# Designing a minibinder against the major tail protein

Target, the major tail protein: MALVPSGIKKVDRSQWLTYLDTTPSEDTQNWAILGVGITEFAIAYNPQVDTEKWIIEDNARNDHTSNQKQGSVSQKIYKGDPCFEFAHKGCDKLNYITHILEIDRWNGTTEGKYPAKMSDGMIAITQKGGDNAVLEYDLYFNGEPTEGEVTFTGDVPTFAPKVG

Starting minibinder: SSPPEMILDALKSPEFRKLLKKYVAEKDEEKSNEIADDMGKRFLKRFGLKESKKEDRRKAQKFNFVIWQYAKRKRQ

The two are predicted to dock like this:
Amino acid sequence: MALVPSGIKKVDRSQWLTYLDTTPSEDTQNWAILGVGITEFAIAYNPQVDTEKWIIEDNARNDHTSNQKQGSVSQKIYKGDPCFEFAHKGCDKLNYITHILEIDRWNGTTEGKYPAKMSDGMIAITQKGGDNAVLEYDLYFNGEPTEGEVTFTGDVPTFAPKVG
Amino acid sequence: SSPPEMILDALKSPEFRKLLKKYVAEKDEEKSNEIADDMGKRFLKRFGLKESKKEDRRKAQKFNFVIWQYAKRKRQ
């Protein structure tokens, strides 16, 4: 550790928490943790073309205007996993909407508040089955996330958007 | 054809433009989602794609994401 500057600490993978909103049409927050049965989950930032401008403004141009944020999930199926139970309801849908909550639990305050972001999201189920009981889906993030903080009551997070 | 080209081709058609207007105007969330889902299934049919094939399904899902982004922006 002599080669590592003072104050640099390893962040444990378990300190990067992601949740899916299981009641996206309701004001009441019901977050299900994304992690049971998942060995890998990564968020990729992909270049995108502004297709809206092409459609609306008579094909003015296709410019790269933002990076498309996308998660890819491969999830083993466990009875009683609320994240799986919610995602699975979207198997026959091409338009399955949620909110995605990302929590930096590694950067909490002494008051137990953790930086967090909430995004509008779409669950895109790509496959169910294979050699194991697995559900595969993509998570598409739409627009700018809402910045805020999370507090936990037991294991249950509550998101509070940043004022101002 | 590439997915961006397929999406633009579909959205230039009168059928999809009419459905897109209906989708944007619909205030009921459940009915709105049903219209979008129908558009995704029509997208599959337009290009001879099968919802059961992973690659084809992803193309329709990307189409649905694009119209959802559009609708959210227009409803502001």

All structures and effects described here were predicted by computation, and none was measured in the laboratory.

## Helix 4 and the target's strands

The first mutant combined Ala60Pro and Trp68Tyr and was predicted to bind far worse than the starting design, the initial baseline. In the binder's helix 4, Ala60 had rested against target Leu94, while Trp68 had covered target Ile97, Asp120, Gly121, Met122 and Asn142. The mutant could not be placed reliably. Proline may have distorted the helix, and tyrosine offered a smaller ring for this broad patch.

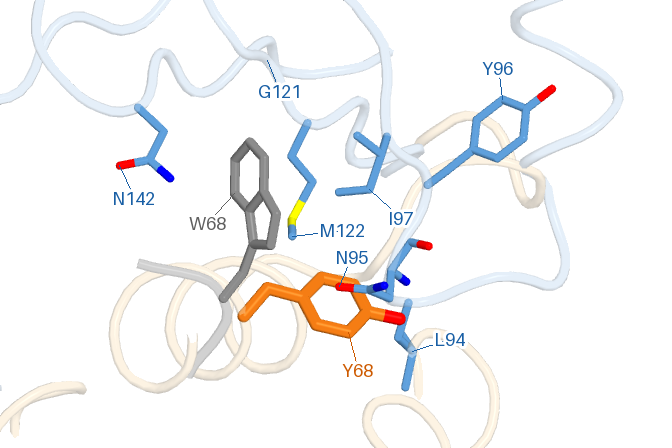
Trp68Tyr overlaid on the baseline pose near target Ile97, Met122 and Asn142, with the old side chain gray, the new one orange and target residues blue. Here and below, any dashes link polar atoms that lie close in one sampled model; the text goes by what most predictions agree on, which may be fewer bonds.

With Phe65Glu and Gln69Asn, computed binding also fell sharply, and no dependable pose emerged. Binder Phe65 had lain against target Gln68, Met122, Tyr140, Phe141 and Asn142, the last of which also touched binder Gln69. A carboxylate probably suited this largely nonpolar surface poorly, although the shorter amide at position 69 may have contributed.

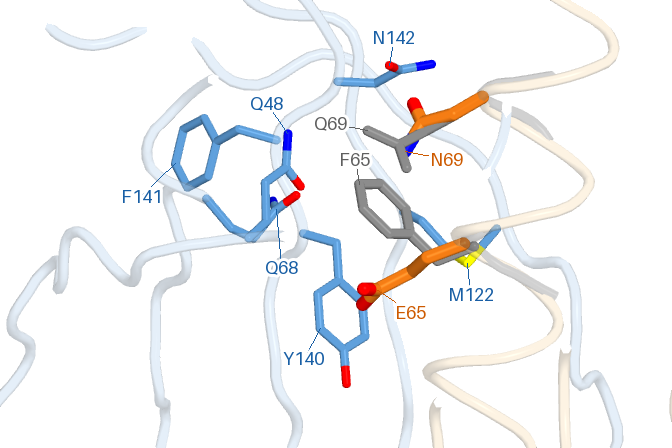
Phe65Glu and Gln69Asn overlaid on the baseline pose near target Gln68, Met122, Tyr140 and Asn142.

Gln61Asp with Arg73Leu was predicted to be strongly deleterious, leaving the binding mode uncertain. Binder Gln61 had touched target Ala124 and hydrogen-bonded to the backbone of Ile125, and binder Arg73 had formed a salt bridge with target Glu52. Aspartate was perhaps too short to reach that backbone, and leucine could not pair with an acid.

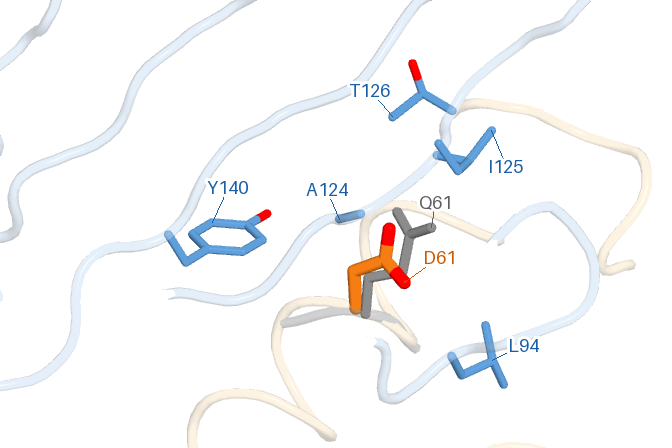
Gln61Asp overlaid on the baseline pose near target Ala124 and Ile125.

## Around the target's Leu94 loop

The mutant carrying Arg58Ser and Asn64Phe was predicted to bind worse. The new ring extended position 64's contact from target Leu94 to Asn95 and Met122, but serine gave up Arg58's contact with target Thr126 and salt bridge with Asp138. Binder Lys54 also lost its salt bridge to target Glu136, and binder Asn33 and Asp37 their hydrogen bonds to the loop. The added packing, and a few new contacts elsewhere, apparently did not compensate.

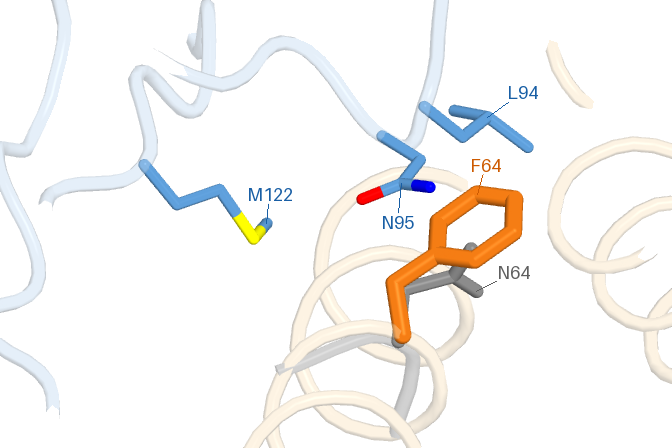
Asn64Phe beside target Leu94, Asn95 and Met122.

Computed binding went down for Asp37Ile with Arg57Met. Binder Asp37, in helix 3, had hydrogen-bonded to the backbone of target Leu94, and binder Arg57 to that of Cys91 and Ile125. Isoleucine only grazed the loop, while methionine lay against target Asp92, Lys93 and Leu94. The binder shifted, and helix 1 lost contacts with target Trp54 and Ile55. The original polar side chains may have helped hold it in register.

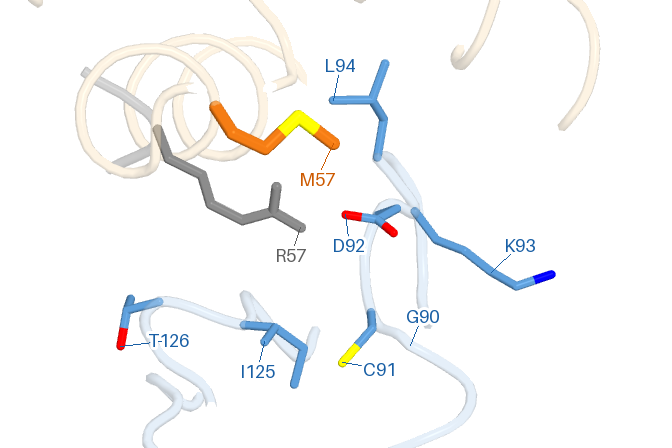
Arg57Met among target Cys91, Asp92, Lys93, Leu94 and Ile125.

Pro3Leu with Glu51Ser was predicted to be beneficial, and this mutant became the baseline. Position 3, in helix 1, made no lasting target contact before or after, and serine dropped the faint contact of the binder's loop residue Glu51 with target Asp92 and Leu94. Binder Lys72 gained a hydrogen bond to the backbone of target Asn142, while binder Tyr70 left target Glu52. Removing an acid near Asp92 may have eased repulsion, but the contacts gave no clear explanation.

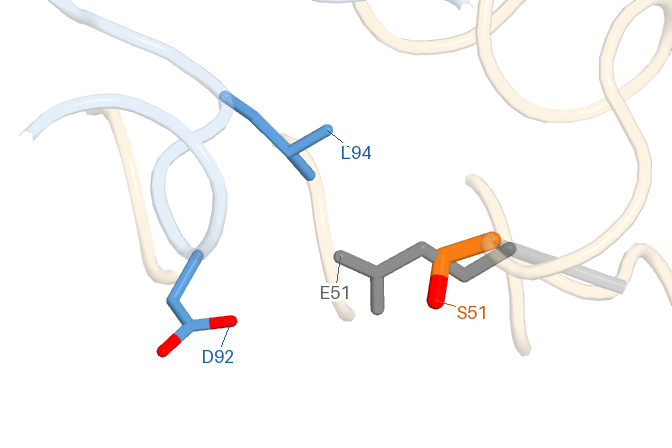
Glu51Ser near target Asp92 and Leu94.

## Along the binding face of helix 4

Arg57Lys and Gln69Leu together were predicted to bind much worse than this baseline, with no trustworthy pose. Lysine kept the charge of binder Arg57 but lacked the branched guanidinium group that could span the backbone of target Cys91 and Ile125. Leucine could not reproduce the hydrogen bonds that binder Gln69 now made to target Thr51 and Gln68. Either loss might have been responsible.

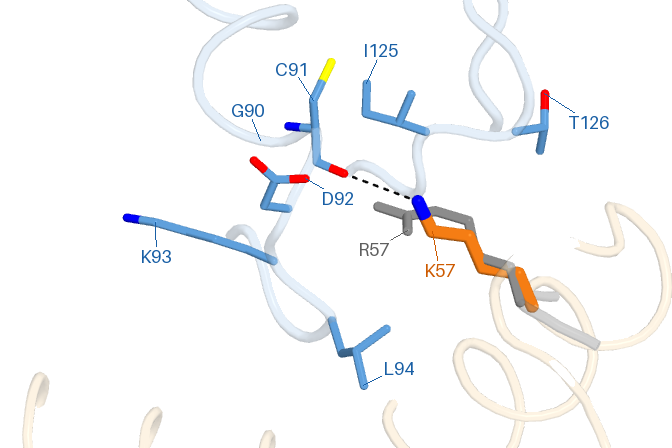
Arg57Lys near target Cys91, Leu94 and Ile125.

The pair Ala36Val and Phe65Tyr was predicted to be deleterious. Valine still touched target Asn95, as alanine had. Tyrosine stayed against target Tyr140 and Phe141 and hydrogen-bonded to the latter's backbone, but lost phenylalanine's contacts with Met122 and Asn142. Binder Ala60 and Asn64 also came off target Leu94, which binder Arg57 and Gln61 touched instead. The extra bond seemed insufficient to offset the rearranged packing.

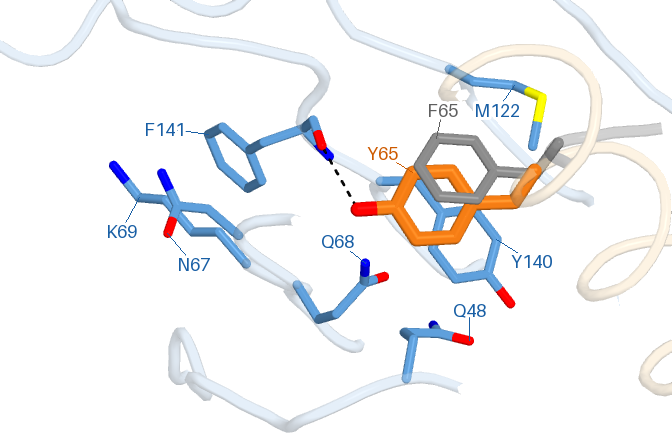
Phe65Tyr beside target Met122, Tyr140 and Phe141.

For Glu5Ser with Lys72Arg, computed binding dropped steeply. Binder position 5 had no persistent target contact in either form. Arginine preserved the salt bridge to target Asp120 but lost lysine's hydrogen bond to the Asn142 backbone, and binder Tyr70 slipped off target Ile56. These modest changes did not account for so large a decline.

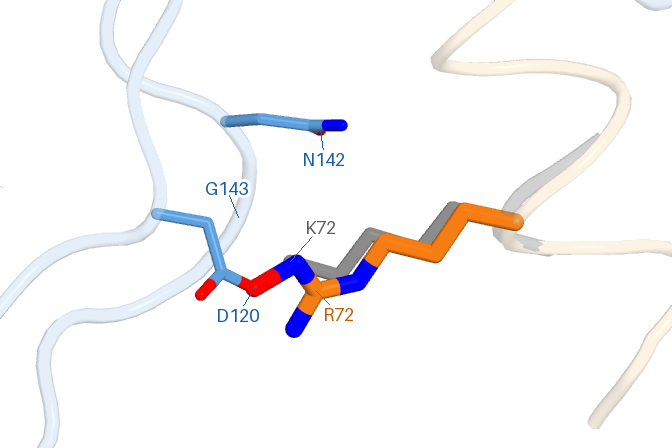
Lys72Arg near target Asp120 and Asn142.

Gln61Asp, this time with Tyr70Phe, was again predicted to bind far worse and yielded no reliable complex. Binder Tyr70 had packed against target Ile55 and Ile56, which phenylalanine should in principle also have managed. Suspicion therefore fell on the aspartate, which could not donate a hydrogen bond to the target's Ile125 backbone, though it was never tried alone.

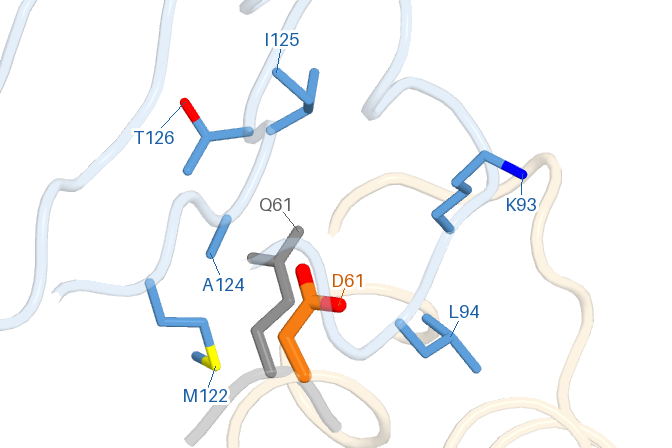
Gln61Asp near target Leu94, Ala124 and Ile125.

The replacements Arg58Tyr and Arg73Asn were predicted to be highly deleterious, and the mutant's position on the target was unresolved. The two binder arginines had formed salt bridges with target Asp138 and Glu52, respectively. Neutral side chains could supply neither, so helix 4 probably lost electrostatic anchors toward both ends.

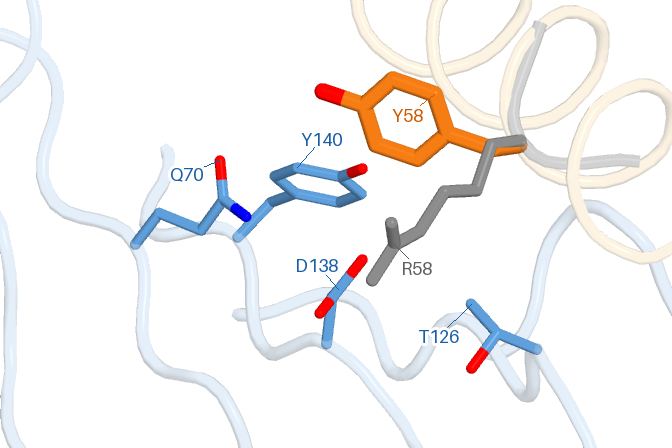
Arg58Tyr overlaid on the baseline pose near target Thr126, Asp138 and Tyr140.

## The target's backbone at Leu94 and Ile125

Computed binding went far down with Glu29Gln and Asp37Tyr, both in helix 3, and no convincing pose was found. Binder Glu29 had only brushed target Pro24 and Ser25, whereas Asp37 had hydrogen-bonded to the Leu94 backbone. Exchanging that small carboxylate for a bulky ring seemed the likelier cause.

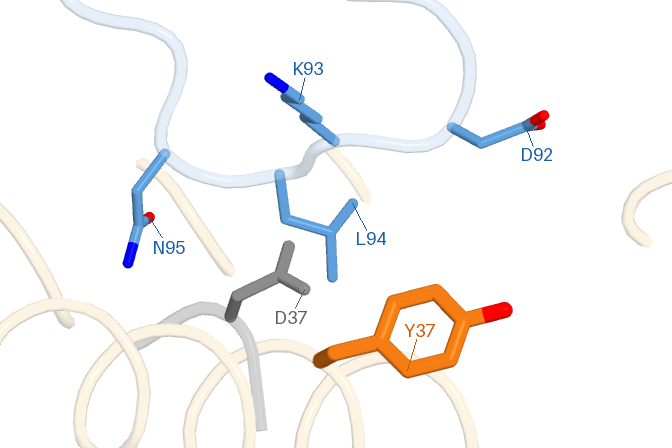
Asp37Tyr beside target Lys93, Leu94 and Asn95.

The Leu8Lys and Gln61Glu mutant was predicted to bind much worse, likewise without a credible pose. Binder Leu8 had lightly touched target Trp54. Glutamate matched the length of Gln61 but lacked its hydrogen-bond donor, suggesting that reach alone was not enough at the target's Ile125 backbone. The new charge in helix 1 may also have mattered.

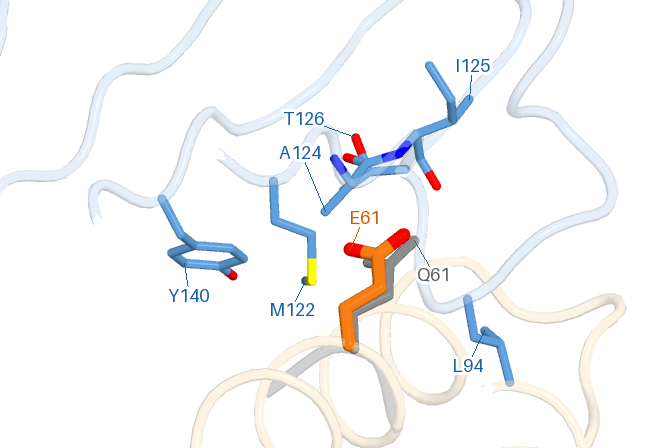
Gln61Glu overlaid on the baseline pose near target Ala124 and Ile125.

Combining Arg57Ile with Gln61Ile was predicted to be severely deleterious. Both isoleucines packed against target Leu94, and Ile61 also against Ala124, but the hydrogen bonds to the backbone of Cys91 and Ile125 disappeared. Binder Asn64 gained a bond to the Leu94 backbone, while Ala60 lost contact with that residue. Nonpolar packing appeared a poor substitute for the original bonds.

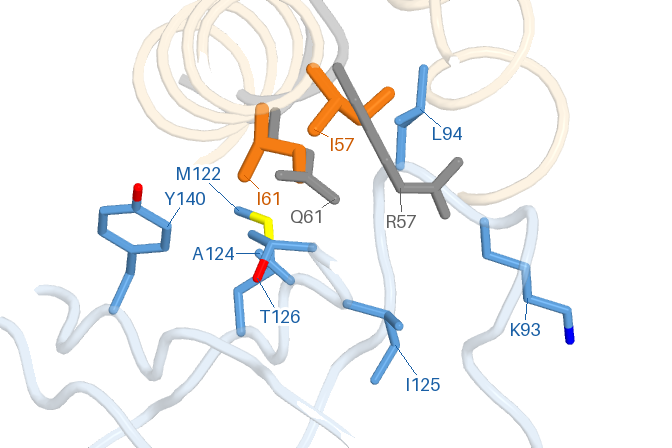
Gln61Ile and Arg57Ile near target Leu94, Ala124 and Ile125.

With Asp37Glu and Gln61His, computed binding went up, and both replacements entered the baseline. The longer glutamate lay along target Lys93, Leu94 and Asn95, hydrogen-bonding to the backbone of Asn95 as well as Leu94. Histidine retained glutamine's Ala124 contact and Ile125 backbone bond, and added packing on Leu94. Each preserved a polar interaction while extending contact, which plausibly explained their joint effect.

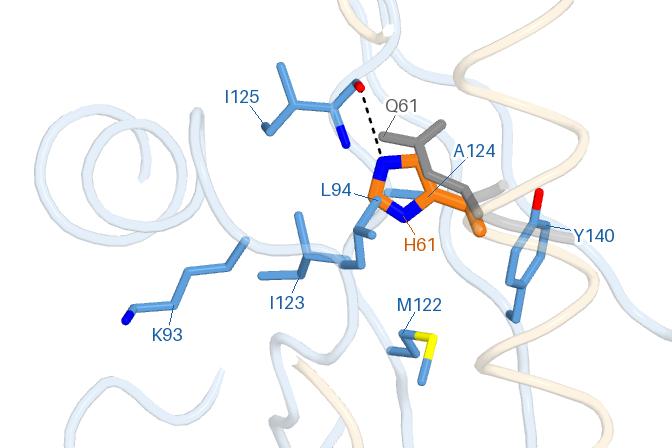
Gln61His beside target Leu94, Ala124 and Ile125.

## Helix 1 and the target's helical patch

Leu11Tyr with Asn64Phe was predicted to bind far worse than the updated baseline. Binder Leu11 had made no stable contact, whereas tyrosine packed on target Ile56 and hydrogen-bonded to its backbone and to Asp58. Phe64 touched target Asn95 and Met122 instead of Leu94. Meanwhile, binder Phe65 lost target Met122 and binder Arg57 lost target Thr126. Despite adding contacts, the larger rings may have disturbed the seating of helix 4.

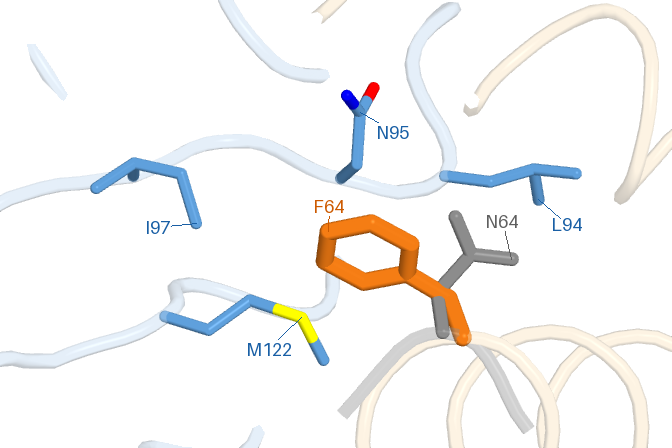
Asn64Phe near target Leu94, Asn95 and Met122.

Pro4Glu with Lys12Glu was predicted to be essentially neutral and was not retained. Glu4 just reached target Val49, where proline had made no regular contact, while Glu12 lost lysine's marginal contact with target Asp58. Binder Glu29 and Lys62 also stopped touching target Ser25 and Tyr140, respectively. Both replaced positions seemed peripheral.

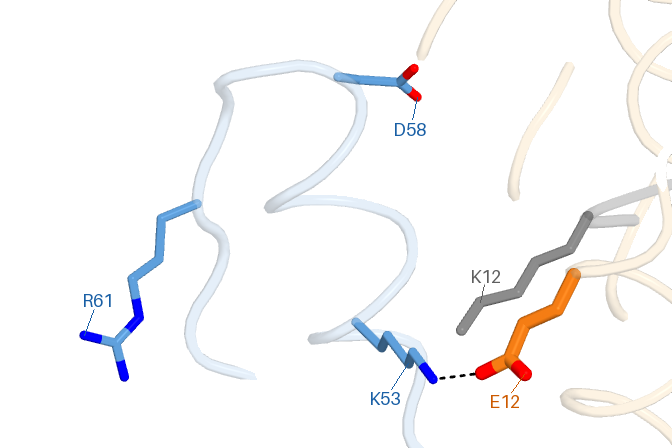
Lys12Glu near target Lys53, Asp58 and Arg61.

The mutant bearing Leu11Val and Lys74Val was predicted to bind better and became the baseline. Val11 packed on target Ile55, which Leu11 had not steadily touched in the preceding baseline, and binder Tyr70 gained the same contact. Position 74, in helix 4, stayed clear of the target. The compact valine at position 11 may have allowed a closer fit, although an indirect effect of Val74 could not be excluded.

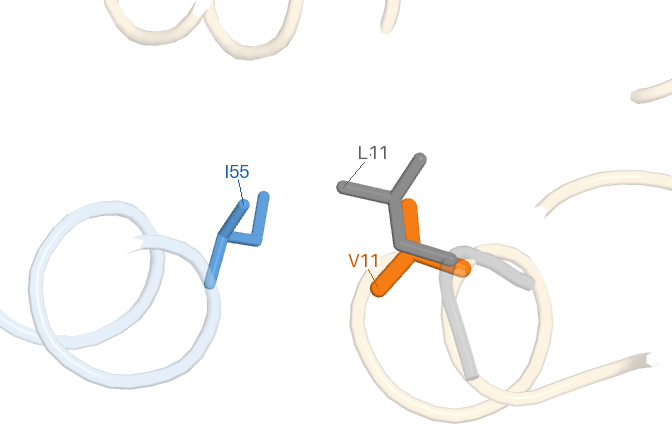
Leu11Val beside target Ile55.

## What the target favors

This last mutant was the best overall, with a confidently modelled interface, and was predicted to bind far better than the starting design. It carried Pro3Leu, Leu11Val, Asp37Glu, Glu51Ser, Gln61His and Lys74Val.

Final minibinder: SSLPEMILDAVKSPEFRKLLKKYVAEKDEEKSNEIAEDMGKRFLKRFGLKSSKKEDRRKAHKFNFVIWQYAKRVRQ

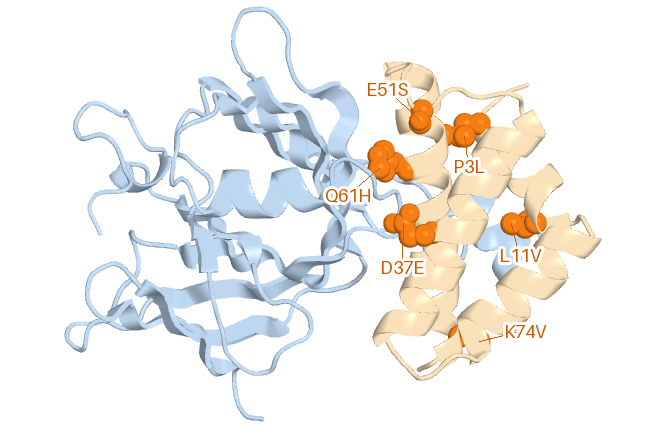
The final complex, with the target pale blue, the binder pale orange and side chains that differ from the start as orange spheres.

Because replacements came in pairs, preferences at single positions remained inferences. The predictions favored an interface carried by helix 4, with binder Phe65 and Trp68 covering the surface around target Met122. They favored hydrogen-bond donors facing the target's backbone, namely Arg57 for Cys91 and Ile125, and histidine or glutamine at position 61 for Ile125. From helix 3, a carboxylate at position 37, glutamate in the best design, suited the Leu94 loop.

The favored designs also kept binder Lys54, Arg58 and Lys72 opposite target Glu136, Asp138 and Asp120, and retained Gln69 and Arg73, although Arg73 finally lay against target Ile56 rather than Glu52. Binder Val11 and Tyr70 provided nonpolar cover for target Ile55.

The predictions disfavored mutants with acids at binder positions 61 or 65, nonpolar residues at 37, 57 or 61, large rings at 11 or 64, proline within helix 4, or neutral replacements for its arginines. Extra contact tended to be favored only when the existing backbone hydrogen bonds and aromatic packing survived.